Designing a minibinder against an AraC family transcriptional regulator

The target is an AraC family transcriptional regulator from Pseudomonadota, possibly just one domain of the full protein. The site is a patch of helices and adjoining loops that mixes charged, aromatic and aliphatic side chains.

Target sequence: MKTVAMVLFPDFLMLDMAGPLEVFSVANRYLKPDLHYQLTTLGTERGLLKASNGVQVQADLHIDEAAERYDLLLVPGGPGAYNQRFPELFGWLKKAVPRAERYGSICTGAFILGHACLLDGYRVTTHWNYTERLLKAFPKTTVTTDQIYVEDRNLITSGGVTAGIDLALAVVARDHGKKIAQDVAKVLLVVMKRQGGQAQFSPLMAAVSPQ

Starting minibinder, 94 residues: PTPEELRAQADRLAAALRAKGLDVAVESGDNDGYRFVRIALVEAPLTRASVSSDDDHYTIIVLPKSQKRIELPANPTDEEIDAIAAEVARLLRQ

Modelled complex:
Amino acid sequence: MKTVAMVLFPDFLMLDMAGPLEVFSVANRYLKPDLHYQLTTLGTERGLLKASNGVQVQADLHIDEAAERYDLLLVPGGPGAYNQRFPELFGWLKKAVPRAERYGSICTGAFILGHACLLDGYRVTTHWNYTERLLKAFPKTTVTTDQIYVEDRNLITSGGVTAGIDLALAVVARDHGKKIAQDVAKVLLVVMKRQGGQAQFSPLMAAVSPQ
Amino acid sequence: PTPEELRAQADRLAAALRAKGLDVAVESGDNDGYRFVRIALVEAPLTRASVSSDDDHYTIIVLPKSQKRIELPANPTDEEIDAIAAEVARLLRQ
Repeated sequence: MKTVAMVLFPDFLMLDMAGPLEVFSVANRYLKPDLHYQLTTLGTERGLLKASNGVQVQADLHIDEAAERYDLLLVPGGPGAYNQRFPELFGWLKKAVPRAERYGSICTGAFILGHACLLDGYRVTTHWNYTERLLKAFPKTTVTTDQIYVEDRNLITSGGVTAGIDLALAVVARDHGKKIAQDVAKVLLVVMKRQGGQAQFSPLMAAVSPQ
Repeated sequence: PTPEELRAQADRLAAALRAKGLDVAVESGDNDGYRFVRIALVEAPLTRASVSSDDDHYTIIVLPKSQKRIELPANPTDEEIDAIAAEVARLLRQ
């Protein structure tokens, strides 16, 4: 049984939360109960949190009420990750991450990890449009721009929005094997990316540089 | 430095890079207050130098292979632009 915490903060990106959580939820359909993922959302506020798309959610717990240990800690992106400061969250992450088996970020969630001093010396990725900004803010970090997710030791990070689904599928594949991850991908009607981190895109599928 | 000053220095750097044989495009952007100018290889747009302002200088980050930070003075001479362009060109060609 593995415990997964997804951190929520004002102006987080809904799909960065929902995508990975759906992957783990669907994976439980293919797992014996003693192997299930236990999913918890942890909020920086006790009431409703507003996502960047305007949808409001209530986290299961406030970070002050968090368990002593989680197996996997995930941080979503969104405008809040780079436009706002969450000193309480940064302090909590500094204490919680050393107790975790793995930690990670989706999209611009890497900025939250960076502010918590959890990226130095690691190889990471983020949303491709924010690579320069991440490197400027956290110069001891190595950023990979040609992968949709990167695994370095106990840190797993993904690029933009839907890449969080690929990240979560990679976690399921690591924990329970490719067959279960493929079953989950089939239910979600998504295409599995390469396991273990590298994807090659044709020129027709290459990301367009945003303005 | 102002957004206009940032673009002006990035344009000087781009001109120096073109003089060294690189075919580049220049693009200004703003990520919610993070202002930058990208000088990207036309044939490989993810290979680029990104220029941003600091208090008393500009920071250039060359991507993807180098990730090296290069400082450009706030009021650079033509010689300083040319020297920095030589280093940036070397890194873009990796």

Nothing here is measured in the lab: the structures and the effects on binding are all computational predictions.

The site centres on a target helix carrying T131, E132, R133, L135 and K136. In the starting model, binder R38 and R48 form salt bridges with target E132, binder S52, S53 and D54 engage target K136, and binder Y34 lies against target R133 and K136. Binder I61 and L63 add nonpolar packing along the same helix. Each mutant is built on, and compared with, the best design so far, which I call the template.

The first mutant combines Y34L, R38M and R69K, and it comes out far behind in the prediction. It has no reliable bound model, so only the old contacts can guide us. Methionine cannot reproduce R38's salt bridge to target E132 or its hydrogen bonds to target N129. Leucine offers target R133 and K136 less surface than tyrosine, and lysine may miss the target K136 backbone that R69 reaches. Any of these could contribute.

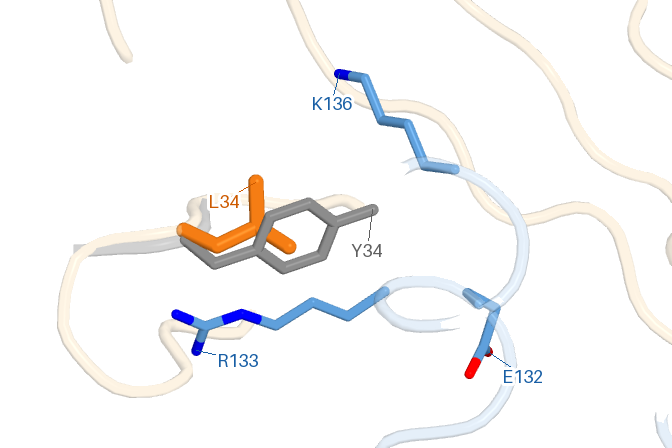
Y34L laid onto the template's pose near target E132, R133 and K136, with the old side chain gray, the new one orange and the target's residues blue. Each close-up shows one of several predicted models, with close polar atoms joined by dashes; the description keeps to bonds found in a majority of the models.

Pairing R38M with S50R underperforms badly in silico, again without a dependable pose. The polar network of binder R38 is removed, while binder S50, which sits against target E132, becomes much larger. An arginine beside a glutamate sounds attractive, but it does not rescue this mutant, perhaps because the charge has to arrive from the right direction.

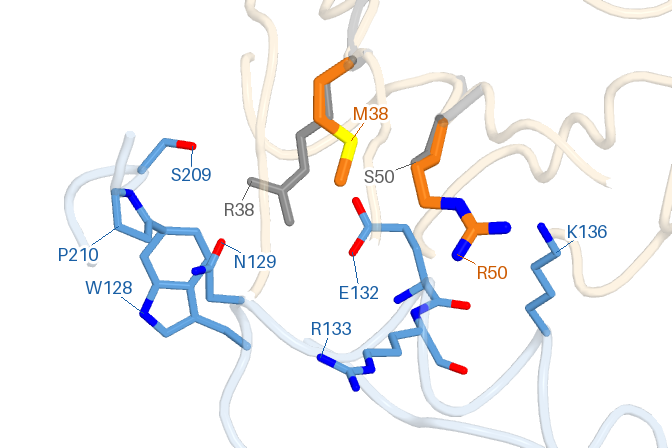
R38M and S50R overlaid on the template's pose, with target residues including N129, E132, R133 and K136.

S50K with L63R is predicted to be very harmful. In the template, binder S50 and L63 both rest on target E132, and L63 also covers target T131. No trustworthy new contacts are available. Since that glutamate already pairs with two binder arginines, my inference is that more long cations crowd it while sacrificing the leucine's packing.

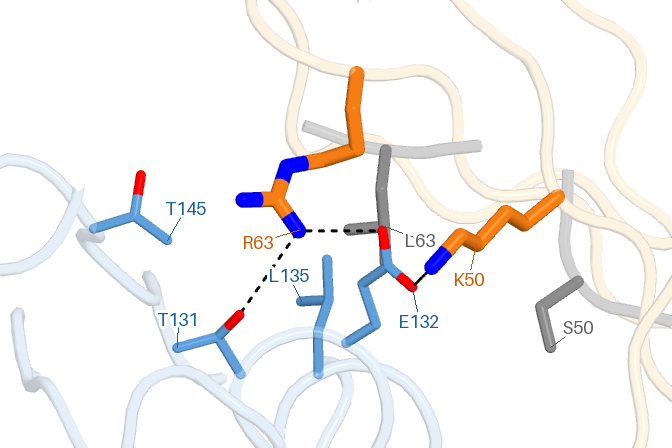
L63R and S50K beside target T131, E132, L135 and T145.

The mutant carrying Y34H, D54W and I61S is predicted to bind much more weakly, and its placement on the target is uncertain. All three original residues touch target K136: Y34 and I61 pack against it, and D54 pairs with its charge. Shrinking the first two and neutralizing the third plausibly dismantles the lysine's surroundings, though the effects cannot be separated.

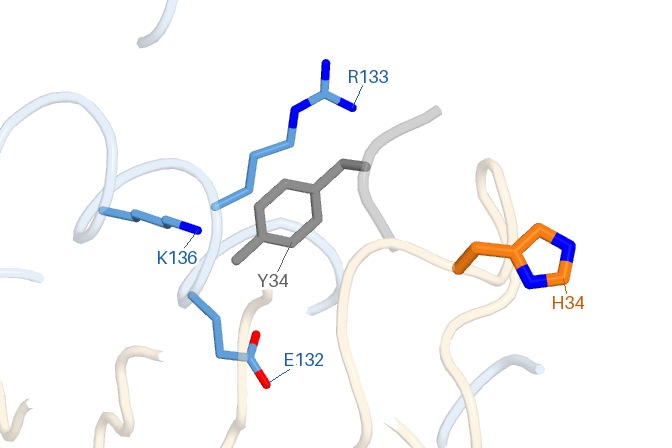
Y34H superposed on the template's pose, next to target E132, R133 and K136.

N31E together with F36Q comes out ahead in the prediction. Binder N31 packs against target Y130 and hydrogen bonds through its backbone to target R133. E31 gives up that packing but keeps the backbone bond, adding a salt bridge to R133 and a hydrogen bond to target N129. Binder Q36 only grazes the site, where F36 has no consistent contact. Nearby, binder D32 trades its hydrogen bond to target Y82 for one to Y130 and also pairs with R133, while binder S53 and I61 lose contacts with target K136 and L135, respectively. Better charge matching around R133 is a reasonable explanation, but neither change is tested alone. Both go into the template.

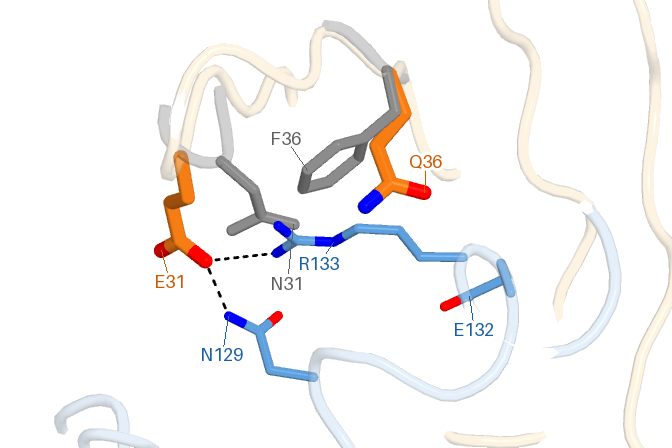
N31E and F36Q near target N129, E132 and R133, with the old binder laid onto the new pose.

Combining S50D, L63M and P64Q underperforms by a wide margin in silico and yields no credible complex. Aspartate at binder position 50 would put a negative charge against target E132. Methionine replaces a leucine fitted against target T131, E132 and L135, and losing the proline, which only skims target V143 and T145, may loosen its loop. Charge repulsion is an obvious suspect, but an unproven one.

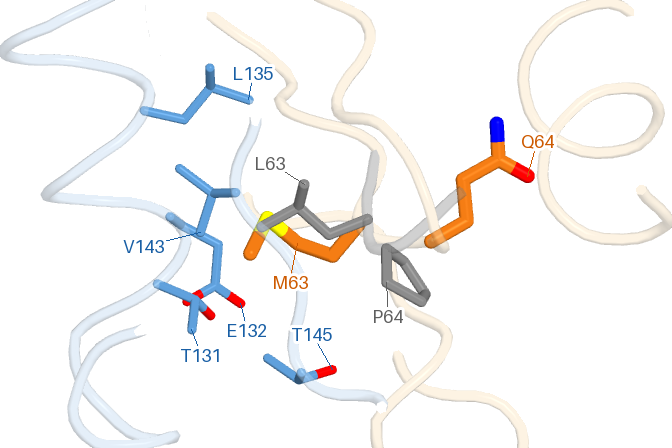
L63M and P64Q placed on the template's pose, alongside target T131, E132, L135, V143 and T145.

Q67K on its own is predicted to bind more weakly. The binder's glutamine lies against target T142 and V143 and hydrogen bonds to the V143 backbone, whereas the lysine merely brushes T142. Binder S53 and I61 regain their earlier contacts, and binder D32 loses its hydrogen bond to target N83. A neutral amide can both donate and accept hydrogen bonds, which probably suits this exposed backbone better than a charged amine does.

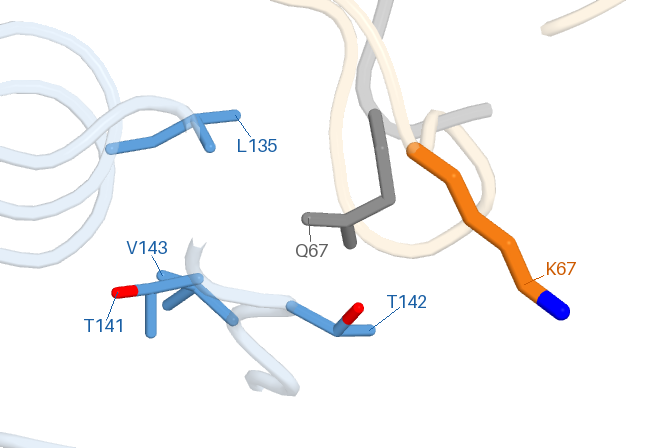
Q67K with target L135, T141, T142 and V143.

With D32Y, P45E and Q67L, the design falls far behind in the prediction, and no bound arrangement can be trusted. Binder D32 touches target Y82, hydrogen bonds to target N83 and Y130, and pairs with target R133, a role that a bulky neutral ring is unlikely to fill. Leucine at binder position 67 cannot make the glutamine's side-chain hydrogen bond. Binder P45 has no lasting target contact, although replacing it could alter its loop.

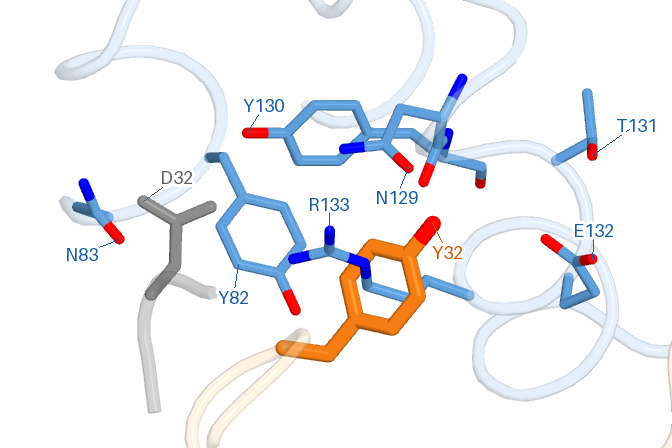
D32Y laid onto the template's pose among target residues including Y82, N83, Y130 and R133.

The set E31D, P45I and R48Q is predicted to be strongly harmful. Without a convincing pose, the explanation again rests on what is removed. Aspartate keeps the charge of binder E31 but may be too short to reach target N129 and R133 in the same way. Glutamine cannot replace the salt bridge from binder R48 to target E132, and may also miss its hydrogen bond to the target W128 backbone.

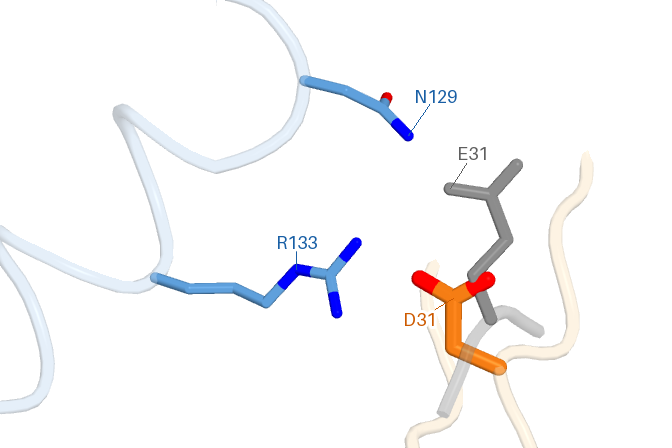
E31D overlaid on the template's pose beside target N129 and R133.

A mutant with E27M, L63F and R69E underperforms in silico. The phenylalanine keeps the leucine's contacts with target T131 and E132 but exchanges target L135 for V143 and T145. Binder M27 makes only glancing contact with target L204 and A207, and position 69 stays marginal near target K136. Elsewhere, new contacts appear, including binder P45 against target M205, while binder D32 loses its hydrogen bond to target N83. The contacts do not clearly explain the result, and touching more of the target is evidently no guarantee of a better prediction.

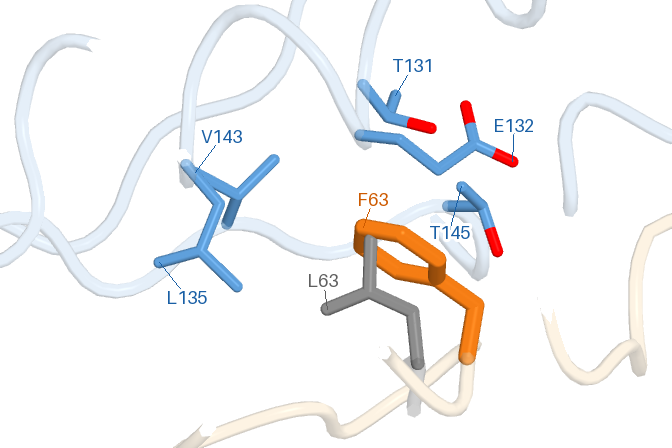
L63F with target T131, E132, L135, V143 and T145.

The single change L46M outperforms the template in silico and is carried forward. This binder loop residue packs against target W128 both before and after, so the gain comes without a new partner. Methionine is longer, unbranched and has a polarizable sulfur, which may let it settle more comfortably against the indole ring.

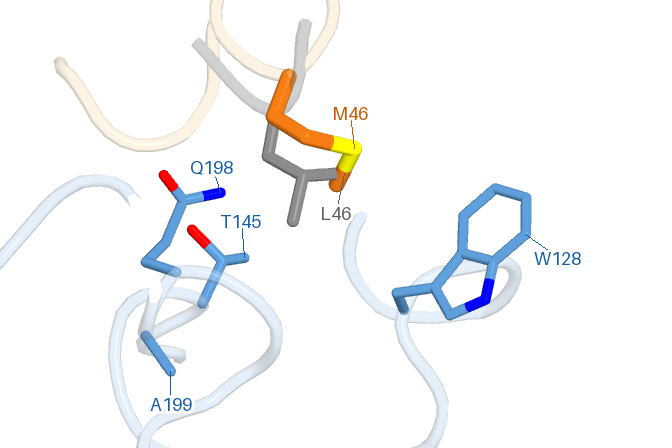
L46M near target W128, T145, Q198 and A199.

Adding S28D, E71V and E79A gives a design that is predicted to bind more tightly, and it becomes the template. These positions lie in the binder's first strand, fifth strand and second helix, and none holds a target contact before or after. Binder D32 even loses packing against target N83, as does binder Y34 against target K136, so the contacts do not account for the gain. Valine generally suits strands and alanine suits helices, which makes an effect on the binder's own fold possible.

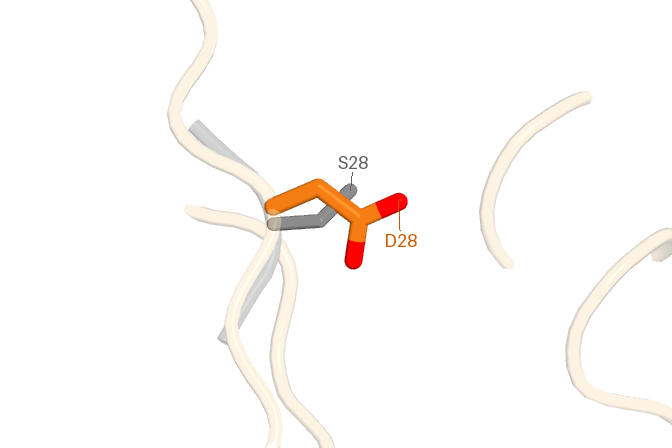
S28D with the old binder laid onto the new pose and no target residue close enough to draw.

Q9N plus P64G comes out behind in the prediction. Binder position 9, in the first helix, is off the interface with either residue, and glycine loses the proline's faint touch on target T145. Binder P45 and M46 pick up packing, but the salt bridge from binder E31 to target R133 disappears, along with the backbone hydrogen bond from binder S53 to target K136. A more flexible loop might let the binder drift from those polar contacts.

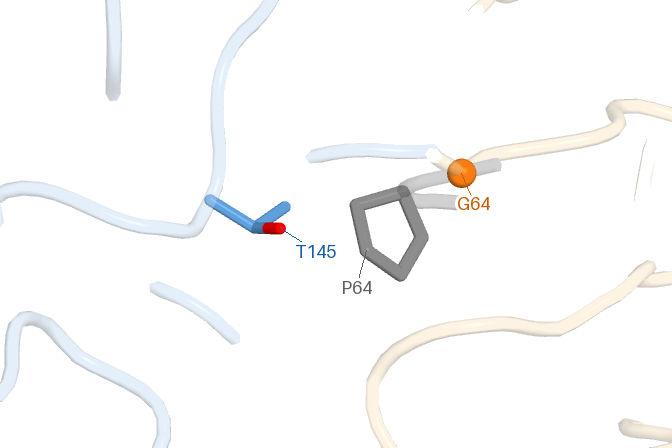
P64G next to target T145.

E43D alone is predicted to be harmful. Neither acid in this binder loop contacts the target consistently, and the only difference at the interface is extra packing of binder M46 against target A199. That leaves the loss unexplained, though the shorter side chain may favor a different loop shape.

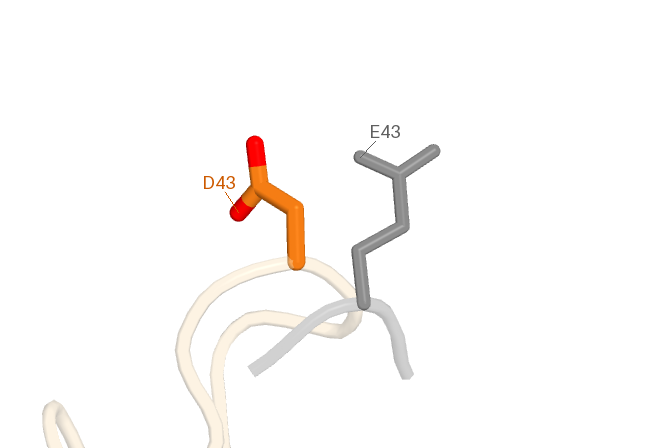
E43D, with no target residue near enough to be shown.

Combining D30N with E43D also underperforms in silico. Binder position 30, in the first strand, has no stable target contact in either form, and neither does position 43. Binder M46 gains packing against target A199 and S202, and binder L63 against target L135, none of which explains a setback. E43D is unfavorable alone, so D30N cannot be assigned the blame.

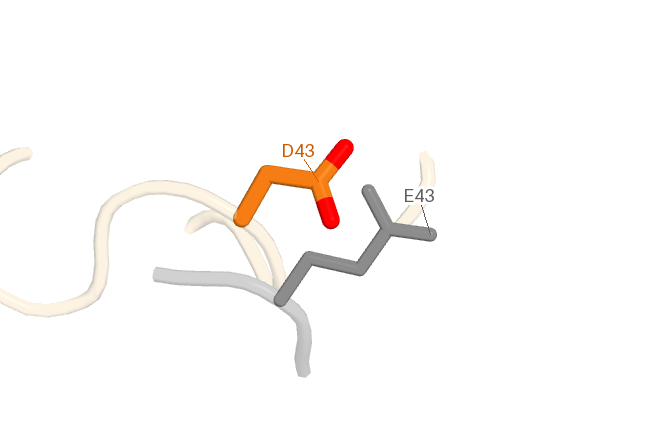
E43D in the double mutant, with no target residue within drawing range.

Y34E is predicted to bind far more weakly. The glutamate, on the binder's second strand, still packs against target R133 but forms no salt bridge with it, and binder R38 now sits close to that like-charged arginine. The tyrosine ring probably gives R133 a broad surface to lie against and may help keep the two cations apart. An opposite charge is not automatically the best partner for a charged residue.

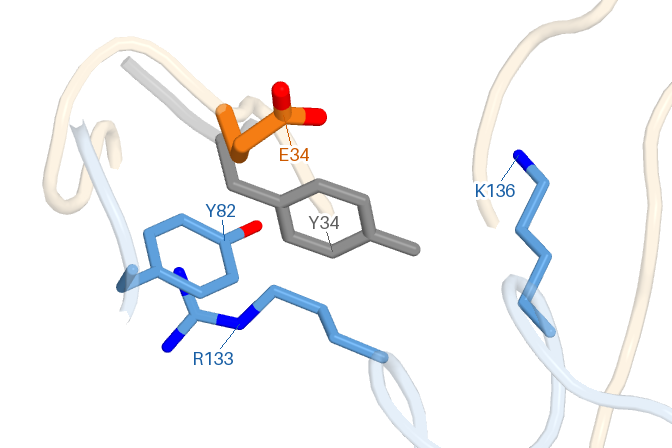
Y34E with target Y82, R133 and K136.

The best design overall carries S28D, N31E, F36Q, L46M, E71V and E79A. It comes out far ahead of the start in the prediction, with a confidently modelled interface.

Final sequence: PTPEELRAQADRLAAALRAKGLDVAVEDGDEDGYRQVRIALVEAPMTRASVSSDDDHYTIIVLPKSQKRIVLPANPTDAEIDAIAAEVARLLRQ

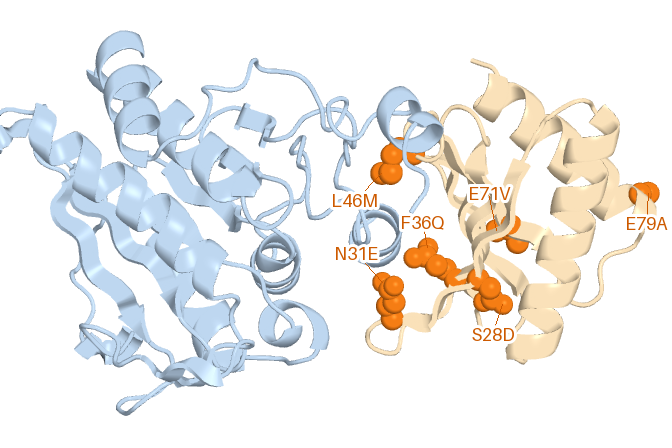
The whole final complex, with the target pale blue, the binder pale orange and the side chains that differ from the start as orange spheres.

For this target, the predictions favor a binder that matches the charges of the central helix residue by residue. That means arginines at binder positions 38 and 48 for target E132, a glutamate at 31 and a tyrosine at 34 for target R133, and binder S52, S53 and D54 around target K136. Beside these, they favor a small neutral residue at binder position 50 and aliphatic packing at 61 and 63. At the edges, they prefer methionine at 46 against target W128 and glutamine at 67 against the target V143 backbone. Single changes support the preferences at 34, 46 and 67, while the rest are inferred from contacts and combined changes.

The predictions argue against replacing binder Y34 with an acid, swapping Q67 for lysine, or shortening E43, even though it makes no steady contact. Less directly, they discourage removing either arginine partner of target E132, putting a charge of either sign at binder position 50, and disturbing binder D32, L63 or P64.